# Designing a nanobody against ribosomal protein L19

The target is 50S ribosomal protein L19 from Streptococcus.

Target sequence: MQVEIKNIIQTDKQTETIREVHDCQLGQKNGMAYILYQNTDKERVLLKYKEQELLMVRYSEPRTIMSFQEDRLTAAQIPTPLGLQKLTVETTRLFIQPENQYIAADYVLKQAETEDVFARYQLTISWY

Starting nanobody, numbered sequentially rather than by an antibody scheme: QVQLAESGGGLVQPGGSLRLSCSASGGISIFRIIGWYRQAPGKQRELVASINIKFPGLTNYADSVKGRFTISRDNVEKRVYLEMNNLKPEDTAVYYCNAERRGVNYWGQGTQVTVSS

Folding the sequences together gives this model.
Amino acid sequence: MQVEIKNIIQTDKQTETIREVHDCQLGQKNGMAYILYQNTDKERVLLKYKEQELLMVRYSEPRTIMSFQEDRLTAAQIPTPLGLQKLTVETTRLFIQPENQYIAADYVLKQAETEDVFARYQLTISWY
Amino acid sequence: QVQLAESGGGLVQPGGSLRLSCSASGGISIFRIIGWYRQAPGKQRELVASINIKFPGLTNYADSVKGRFTISRDNVEKRVYLEMNNLKPEDTAVYYCNAERRGVNYWGQGTQVTVSS
């Protein structure tokens, strides 16, 4: 079983596409489905989803957790050389189609205090 | 074994521009954060700019360089760049590429930038 993670990233300066393909494991626990894979850094990544919610946990040190819920602001903390940066995740579209083995999330990362936009993201997750 | 290489330093007049480049012997995608630091004679090394490799677009800048410097990455060339515009004599320093993976920091040898009339 493989998962493809594609992200189209738009900053004020450029558009970049990142695509990764990894072996994955599928499962279900506590009413949520999940996809588990190992990234190129050999870190485990857990994608958990249900009808209207996607959660991404990267088991790094410290852990990175991102929650995606359409029309809701969620929080994330991302490491920088100067410490953890607090971000707001604004999910503008969340489309979860397990029957087609497909998830899409469009989101914006903002600085939590100023609401300045860092980038806009179009994430797609496909497994096969 | 990770090796970082910087290029693009040199001598430039005030108001001029330079572009620094950093490459890594295995590509840049294995790192979490890549940044540029600088050290002027007699001063402590300071962060100039950083970019999150896993979340491109998440960049940080020292206040002294905001609006003048831009950090970016190129997946095709597997490099991180520092575009330095409107250079000032105070920007004179050795510039170092730094890359972080799993808490371990890797450093390049440095490239000299001199801003003088």
């Amino acid at each position: 079983m493989q998962v493809e993670i594609k992200n189209i990233i738009q900053t004020d300066k450029q558009t970049e596409t990142i695509r990764e393909v990894h072996d994955c494991q599928l499962g279900q626990k506590n009413g949520m489905a999940y996809i588990l894979y190992q990234n190129t850094d050999k870190e485990r990544v857990l994608l958990k989803y249900k009808e209207q919610e996607l959660l991404m946990v990267r088991y790094s040190e410290p852990r990175t957790i991102m929650s995606f819920q359409e029309d809701r602001l969620t929080a994330a903390q991302i490491p920088t050389p100067l410490g953890l940066q607090k971000l707001t995740v604004e999910t503008t579209r969340l489309f979860i189609q397990p029957e087609n083995q497909y998830i899409a999330a469009d989101y914006v990362l903002k600085q939590a205090e100023t609401e300045d936009v860092f980038a806009r993201y179009q994430l797609t997750i496909s497994w096969y | 074994q990770v090796q970082l290489a910087e290029s693009g330093g040199g001598l430039v007049q005030p108001g001029g521009s330079l572009r620094l480049s950093c490459s890594a012997s295995g590509g840049i995608s294995i790192f979490r954060i890549i940044g540029w630091y600088r050290q002027a004679p007699g001063k402590q090394r300071e962060l100039v700019a950083s970019i999150n490799i896993k979340f491109p677009g998440l960049t940080n800048y020292a206040d002294s360089v905001k609006g003048r410097f831009t950090i970016s990455r190129d997946n095709v060339e597997k490099r991180v760049y520092l575009e330095m515009n409107n250079l000032k004599p105070e920007d004179t320093a050795v510039y170092y590429c730094n890359a972080e993976r799993r808490g371990v920091n890797y450093w390049g040898q440095g490239t000299q930038v001199t801003v003088s009339s």

All structures and outcomes here are computed predictions, untested by experiment.

## CDR1 and the edges of CDR2

What happens when the nanobody takes I30L/S50A, in CDR1 and CDR2?

The candidate ranks about the same as the starting design, which remains the reference, meaning the best design so far. Isoleucine and leucine at position 30 both only graze target D41. Alanine at 50 rests against target P81 as serine does, suggesting that this contact has little need of a hydroxyl. Binder N60 gains contact with target T80, to no evident benefit.

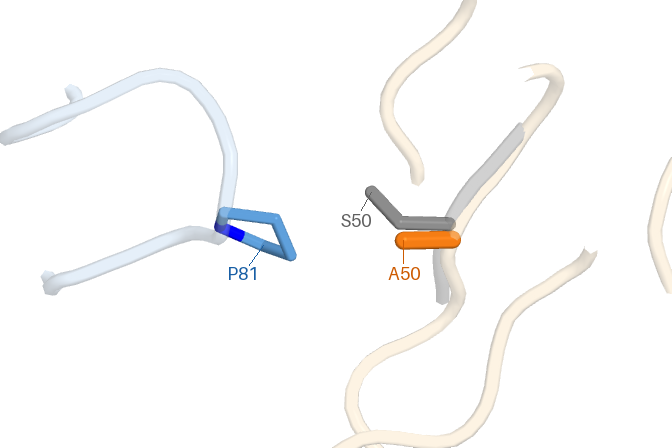
S50A beside target P81, with the old side chain gray, the new one orange and the target blue. Only one of the repeated predictions is pictured each time, with dashes for its possible hydrogen bonds; the text follows the consensus of the predictions, so the two can differ.

Does S29D, which adds a negative charge to CDR1, make a difference?

The ranking hardly moves, and the mutation is set aside. Neither serine nor aspartate keeps a steady hold on the target. Binder R32 loses its hydrogen bond to the backbone of target E61, so that bond seems to count for little.

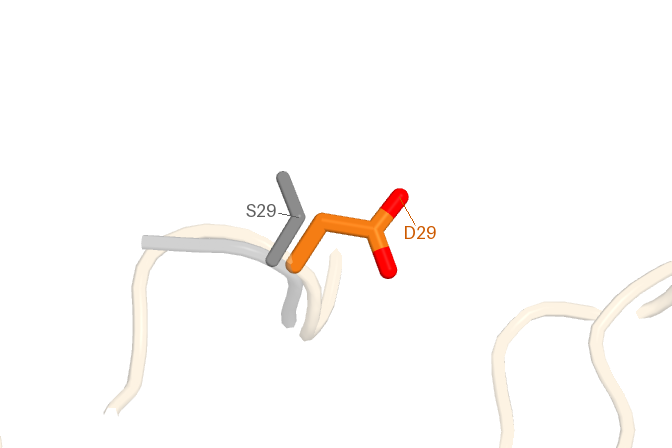
S29D, with no target residue near enough to be drawn.

How does the conservative CDR1 pair I30L/R32K fare?

It ranks level with the reference and is not kept. Binder R32 lies against target P79 and bonds to the E61 backbone, whereas lysine forms a salt bridge with target E43. L30 stays at the fringe, and binder F55 and T70 lose touch with target T64 and K13, respectively. The gain and the losses may cancel.

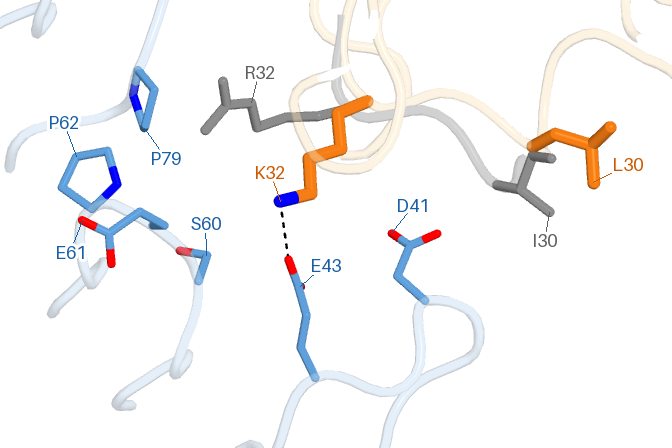
I30L/R32K near target D41, E43, E61 and P79.

## CDR2 and the loops around it

What does T59L do in CDR2?

It is predicted to diminish binding and is dropped. The original threonine only brushes target F118. With the larger, nonpolar leucine, the nanobody has no reliable placement on the target. So faint a contact does not explain the loss, though threonine may help support the loop's shape.

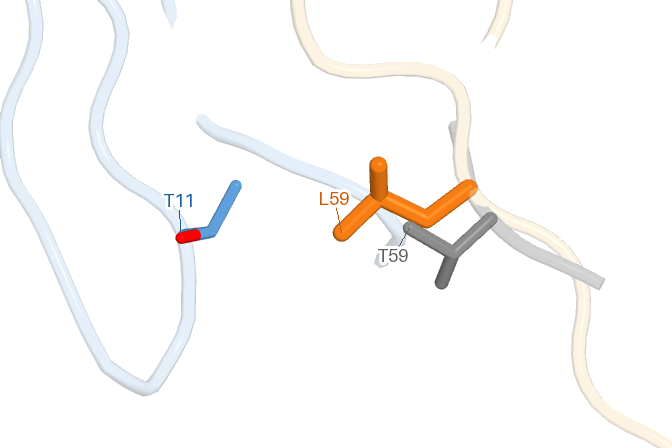
T59L with target T11.

What if R32W/L58M puts an aromatic ring in CDR1 and a flexible chain in CDR2?

This candidate ranks worse, so the reference stands. Binder L58 sits among the target's hydrophobic I78, L87, L109 and F118, where a branched leucine may fit more snugly than methionine. Tryptophan removes the charge at 32 and adds bulk where arginine meets target P79. The new complex is too uncertain to read, and either mutation could be responsible.

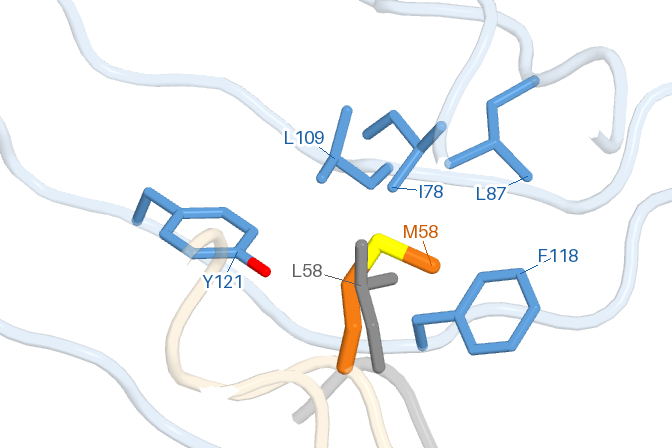
L58M among target I78, L87, L109, F118 and Y121.

Where does P56K/R102N, spanning CDR2 and CDR3, rank?

It ranks far worse and is discarded. In the reference, binder P56 touches target I18 and hydrogen-bonds through its backbone to target Y121, while binder R102 bonds to the backbone of target D41. The candidate has no dependable binding geometry. Placing a charge in largely nonpolar surroundings and removing the arginine are both plausible costs.

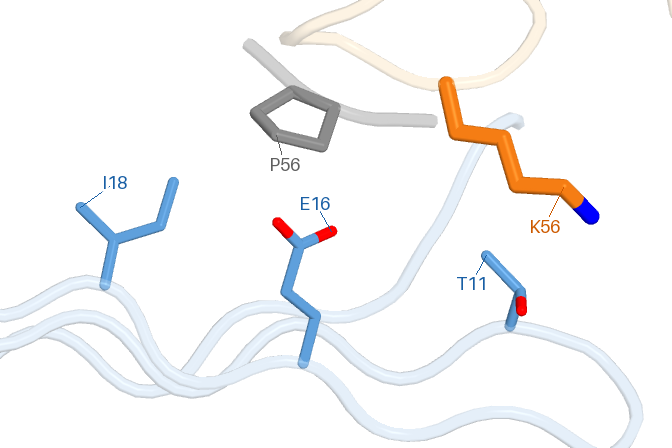
P56K near target T11, E16 and I18.

How about I33M/N52W, in CDR1 and CDR2?

The pair is predicted to diminish binding, and neither is kept. Binder I33 lies along target P79, T80 and P81, and binder N52 just reaches target I78 and P79. Tryptophan might crowd that area, but the modelled position is unreliable and its effect cannot be separated from methionine's.

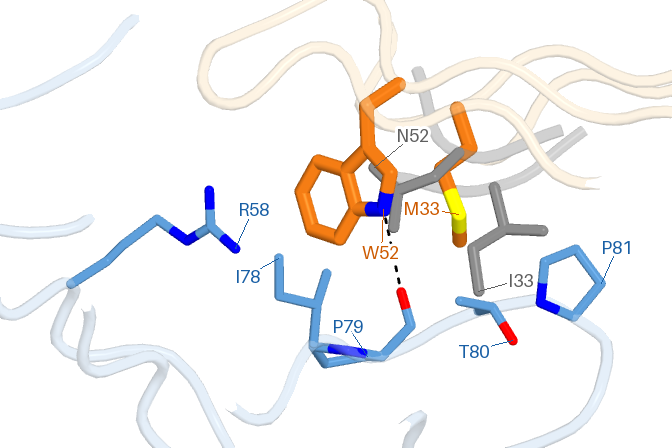
I33M/N52W with target R58, I78, P79, T80 and P81.

What comes of P56L alone in CDR2?

It ranks better and becomes the reference. Where proline touches target I18, leucine settles among target M66, I78, L109 and Y121, keeping the backbone hydrogen bond to Y121. Burying a larger nonpolar side chain in this hydrophobic patch probably accounts for the gain, perhaps helped by a freer backbone.

The rest of the interface shifts too. Binder K54 and R102 gain hydrogen bonds to target T40, and binder N60 meets target T80 as I33 leaves it. Binder R32 lets go of target E61 and P79.

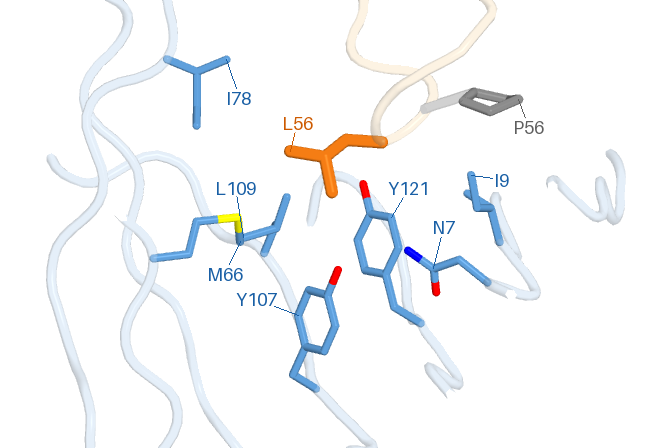
P56L, with the old binder laid onto the new pose, among target M66, I78, L109 and Y121.

## The polar edge at target T40 to E43

With L56 in place, what is the effect of R32K/K54Q in CDR1 and CDR2?

The pair is predicted to boost binding, and both mutations join the reference. Binder R32 only skims target D41 and E43, but lysine lies against D41 and forms a salt bridge with E43. At 54, glutamine rests on target T40, giving up lysine's hydrogen bond there and its salt bridge to D41. Binder F55 gains contact with target M66, and R102 adds a backbone hydrogen bond to target D41.

This acidic edge may be better served by a lysine at 32 than at 54. Still, R32K brings no gain in its earlier pairing with I30L, so it cannot take the credit alone.

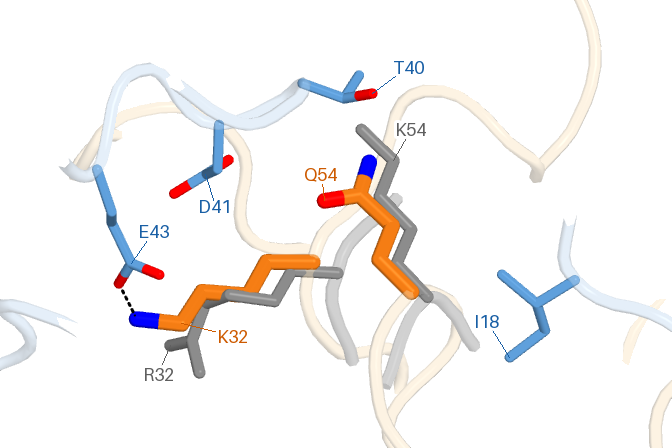
R32K/K54Q beside target I18, T40, D41 and E43.

How does the design respond to K32H/R102N, in CDR1 and CDR3?

It ranks far worse, so K32 and R102 stay. Histidine, shorter and mostly uncharged, loses the salt bridge to target E43. Asparagine scarcely reaches target D41, whereas arginine hydrogen-bonds with T40 and D41 and lies along K42, despite their like charges. Binder Q54 and L58 also part from target T40 and Q85. Long, positive side chains appear to suit this edge, though each mutation's share of the loss is unknown.

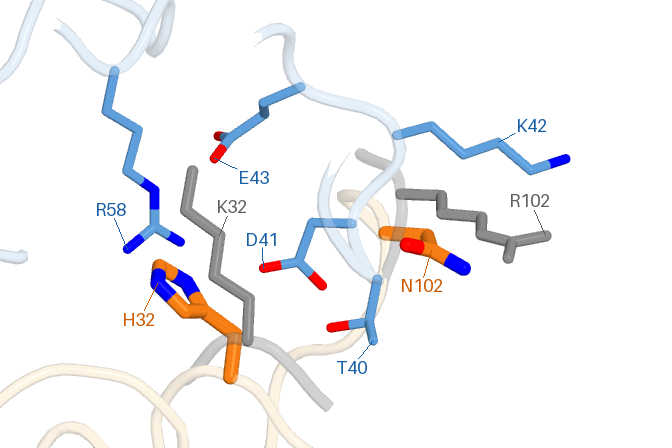
K32H/R102N with target T40, D41, K42, E43 and R58.

## The target's strands and the P81 loop

What does L56M, one hydrophobic residue for another in CDR2, change?

It is predicted to diminish binding sharply, and leucine is retained. Methionine keeps the contacts with target M66, L109 and Y121, including the backbone bond, but loses I78. Binder Q54 also slips off target T40. These modest changes do not fully explain so large a drop. The site may favor leucine's compact, branched shape over a flexible chain.

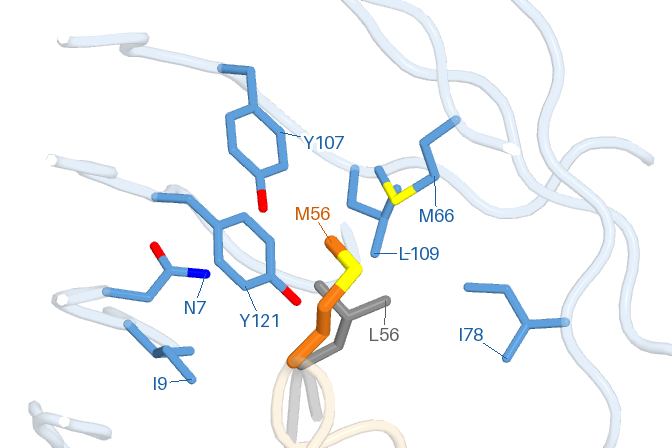
L56M among target M66, I78, Y107, L109 and Y121.

And if F55Y/L56F enlarges two neighboring CDR2 side chains?

The candidate ranks far worse and is not carried forward. Binder F55 nestles against target M56, R58, T64, M66 and I78, next to the patch that L56 fills. Tyrosine could bury an unpaired hydroxyl there, and phenylalanine at 56 could be too bulky. Without a trustworthy model of the new complex, both ideas remain conjecture.

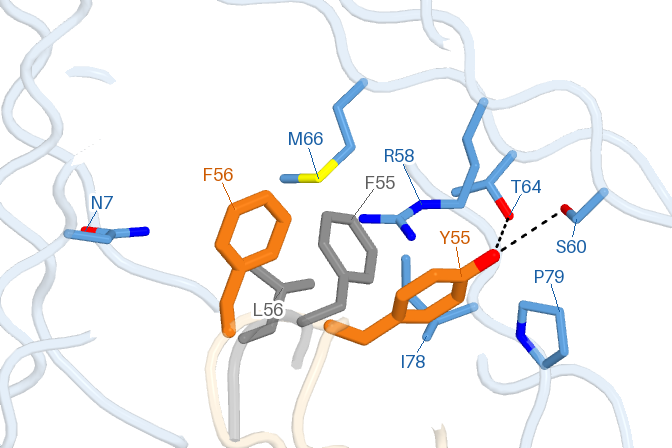
F55Y/L56F near target R58, T64, M66 and I78.

Where does another CDR2 pair, L56F/G57L, land?

It ranks worse, leaving the reference unchanged. Phenylalanine keeps target M66 and Y121 but trades I78 and L109 for target M56. Leucine at 57 reaches target I9 and E16, where glycine offers almost no contact. Binder Q54 and R73 lose their packing against target T40 and E16, respectively. A poorer fit at 56 may outweigh the added contact at 57, although this pair alone cannot show that.

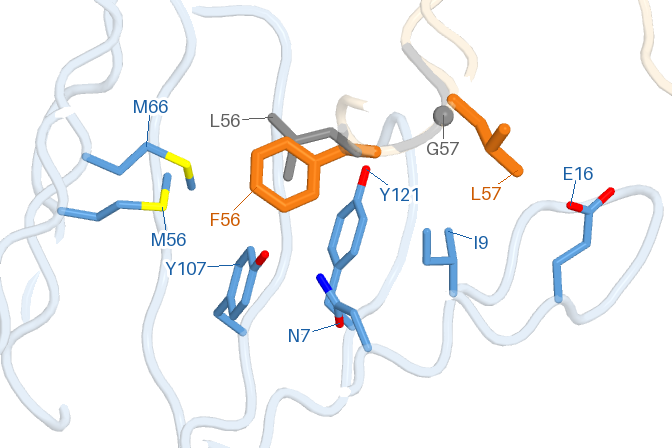
L56F/G57L with target I9, E16, M56, M66 and Y121.

Does I33F, an aromatic mutation in CDR1, alter the ranking?

Not appreciably, and I33 stays. Phenylalanine covers target T80 as well as the P81 that isoleucine already touches. Binder N60 moves its hydrogen bond from target Q85 to T80 and meets L82. This loop seems to tolerate a larger hydrophobic partner without rewarding it.

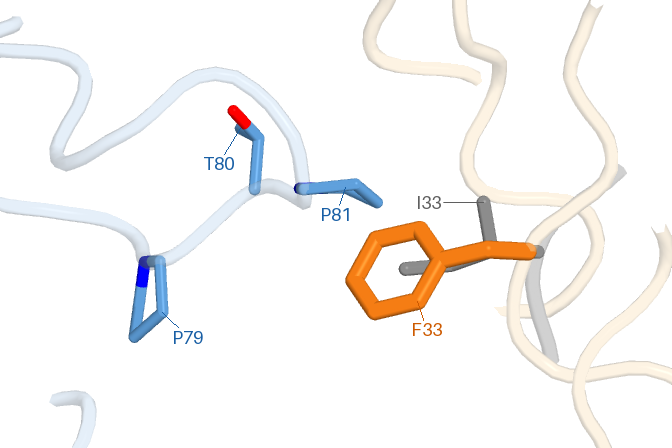
I33F beside target P79, T80 and P81.

What follows from combining S29D/G57L across CDR1 and CDR2?

The combination ranks better and becomes the reference. D29 still has no lasting contact, while L57 lies across target I9, E16 and I18, a surface that glycine has no side chain to cover. Binder K32 adds a salt bridge to target D41, although binder E100 also brings a like charge near D41. Binder R73 loses its packing against target E16 but keeps their salt bridge.

Because S29D alone makes no difference in the starting design, G57L is the likelier source of the gain, presumably by burying the target's isoleucines.

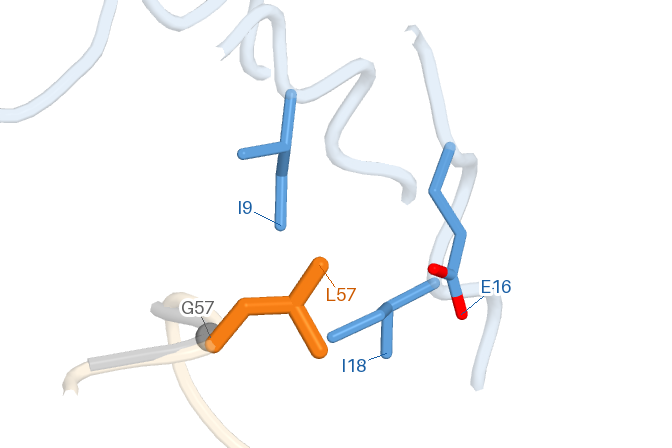
G57L with target I9, E16 and I18.

How do the CDR2 mutations S50W/L58Q play out?

They are predicted to diminish binding greatly and are left behind. Tryptophan extends position 50's contact from target P81 to T80, while binder L47 loses P81. Glutamine at 58 stays against target I78 and F118 and hydrogen-bonds to Q85. Farther off, binder K32 and Q54 lose packing against target D41 and T40. The large ring may displace its neighbors, or the new bond may fail to repay burying a polar amide among hydrophobic residues.

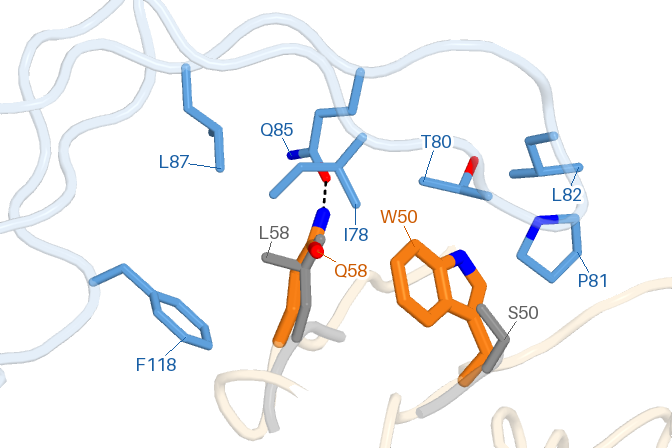
S50W/L58Q near target I78, T80, P81, Q85 and F118.

What about L56I/L58F, which reshapes CDR2 while keeping it hydrophobic?

This candidate ranks far worse, and both leucines remain. In the current reference, L56 touches target M66 and Y121, whereas isoleucine exchanges M66 for I78 and L109. Phenylalanine at 58 keeps leucine's partners and adds target T80 and L87. Meanwhile, binder K32 loses its salt bridge to target D41, Q54 leaves target T40, and N60 switches its hydrogen bond from target Q85 to T80. The new shapes may gain local contact at the expense of the wider fit, but neither is tested alone.

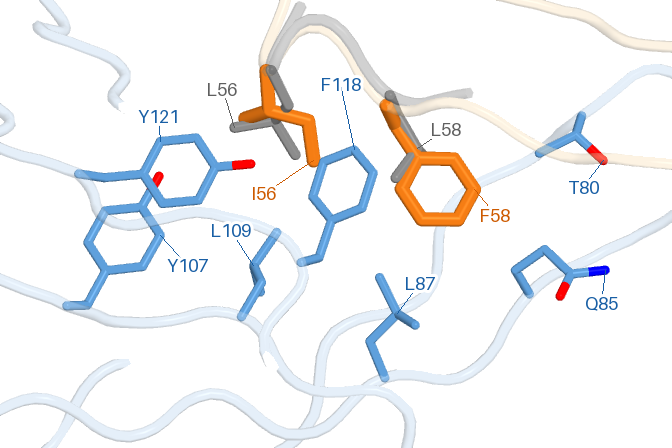
L56I/L58F among target T80, Q85, L87, L109, F118 and Y121.

## The whole interface

The best design overall carries S29D/R32K/K54Q/P56L/G57L. It ranks far better than the start, and its interface is predicted with confidence.

Its sequence is: QVQLAESGGGLVQPGGSLRLSCSASGGIDIFKIIGWYRQAPGKQRELVASINIQFLLLTNYADSVKGRFTISRDNVEKRVYLEMNNLKPEDTAVYYCNAERRGVNYWGQGTQVTVSS

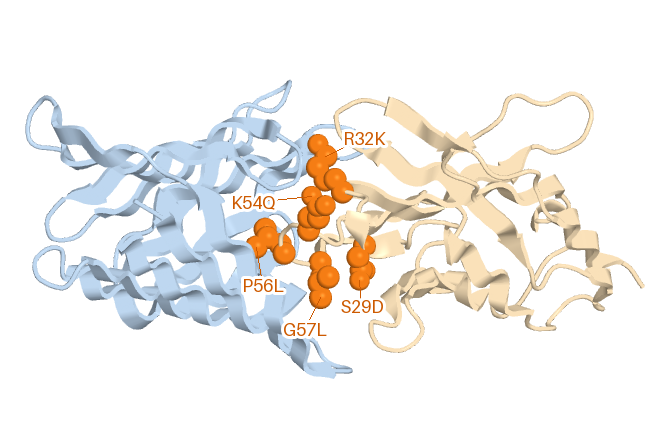
The final complex, with the target pale blue, the binder pale orange and the side chains that differ from the start as orange spheres.

What does this target want from a binder?

The predictions favor a hydrophobic CDR2 stretch laid across the target's strands. In the best design, phenylalanine at 55 meets target M56, M66 and I78. Leucine at 56 meets target M66 and Y121, with a backbone hydrogen bond to the latter. Leucine at 57 covers target I9 and I18, and leucine at 58 covers target I78 and F118. The evidence is clearest at 56, where leucine outranks both proline and methionine in single mutations.

Around this core, the predictions favor long, positive side chains at binder positions 32 and 102, facing target T40 to E43. A neutral Q54 sits alongside them, and framework R73 pairs with target E16. Binder I33, L47 and S50 suffice against target P81, while the mutations tried at 29 and 30 appear to matter little.

The predictions disfavor leucine at 59 and replacing L56, even with another hydrophobic residue. On the less certain evidence of paired mutations, they also argue against polar or charged groups in the hydrophobic stretch, tryptophan at 32, 50 or 52, and removing the positive charges at 32 and 102. Extra contact seems to help only when the side chain's shape suits its site and the surrounding fit is preserved.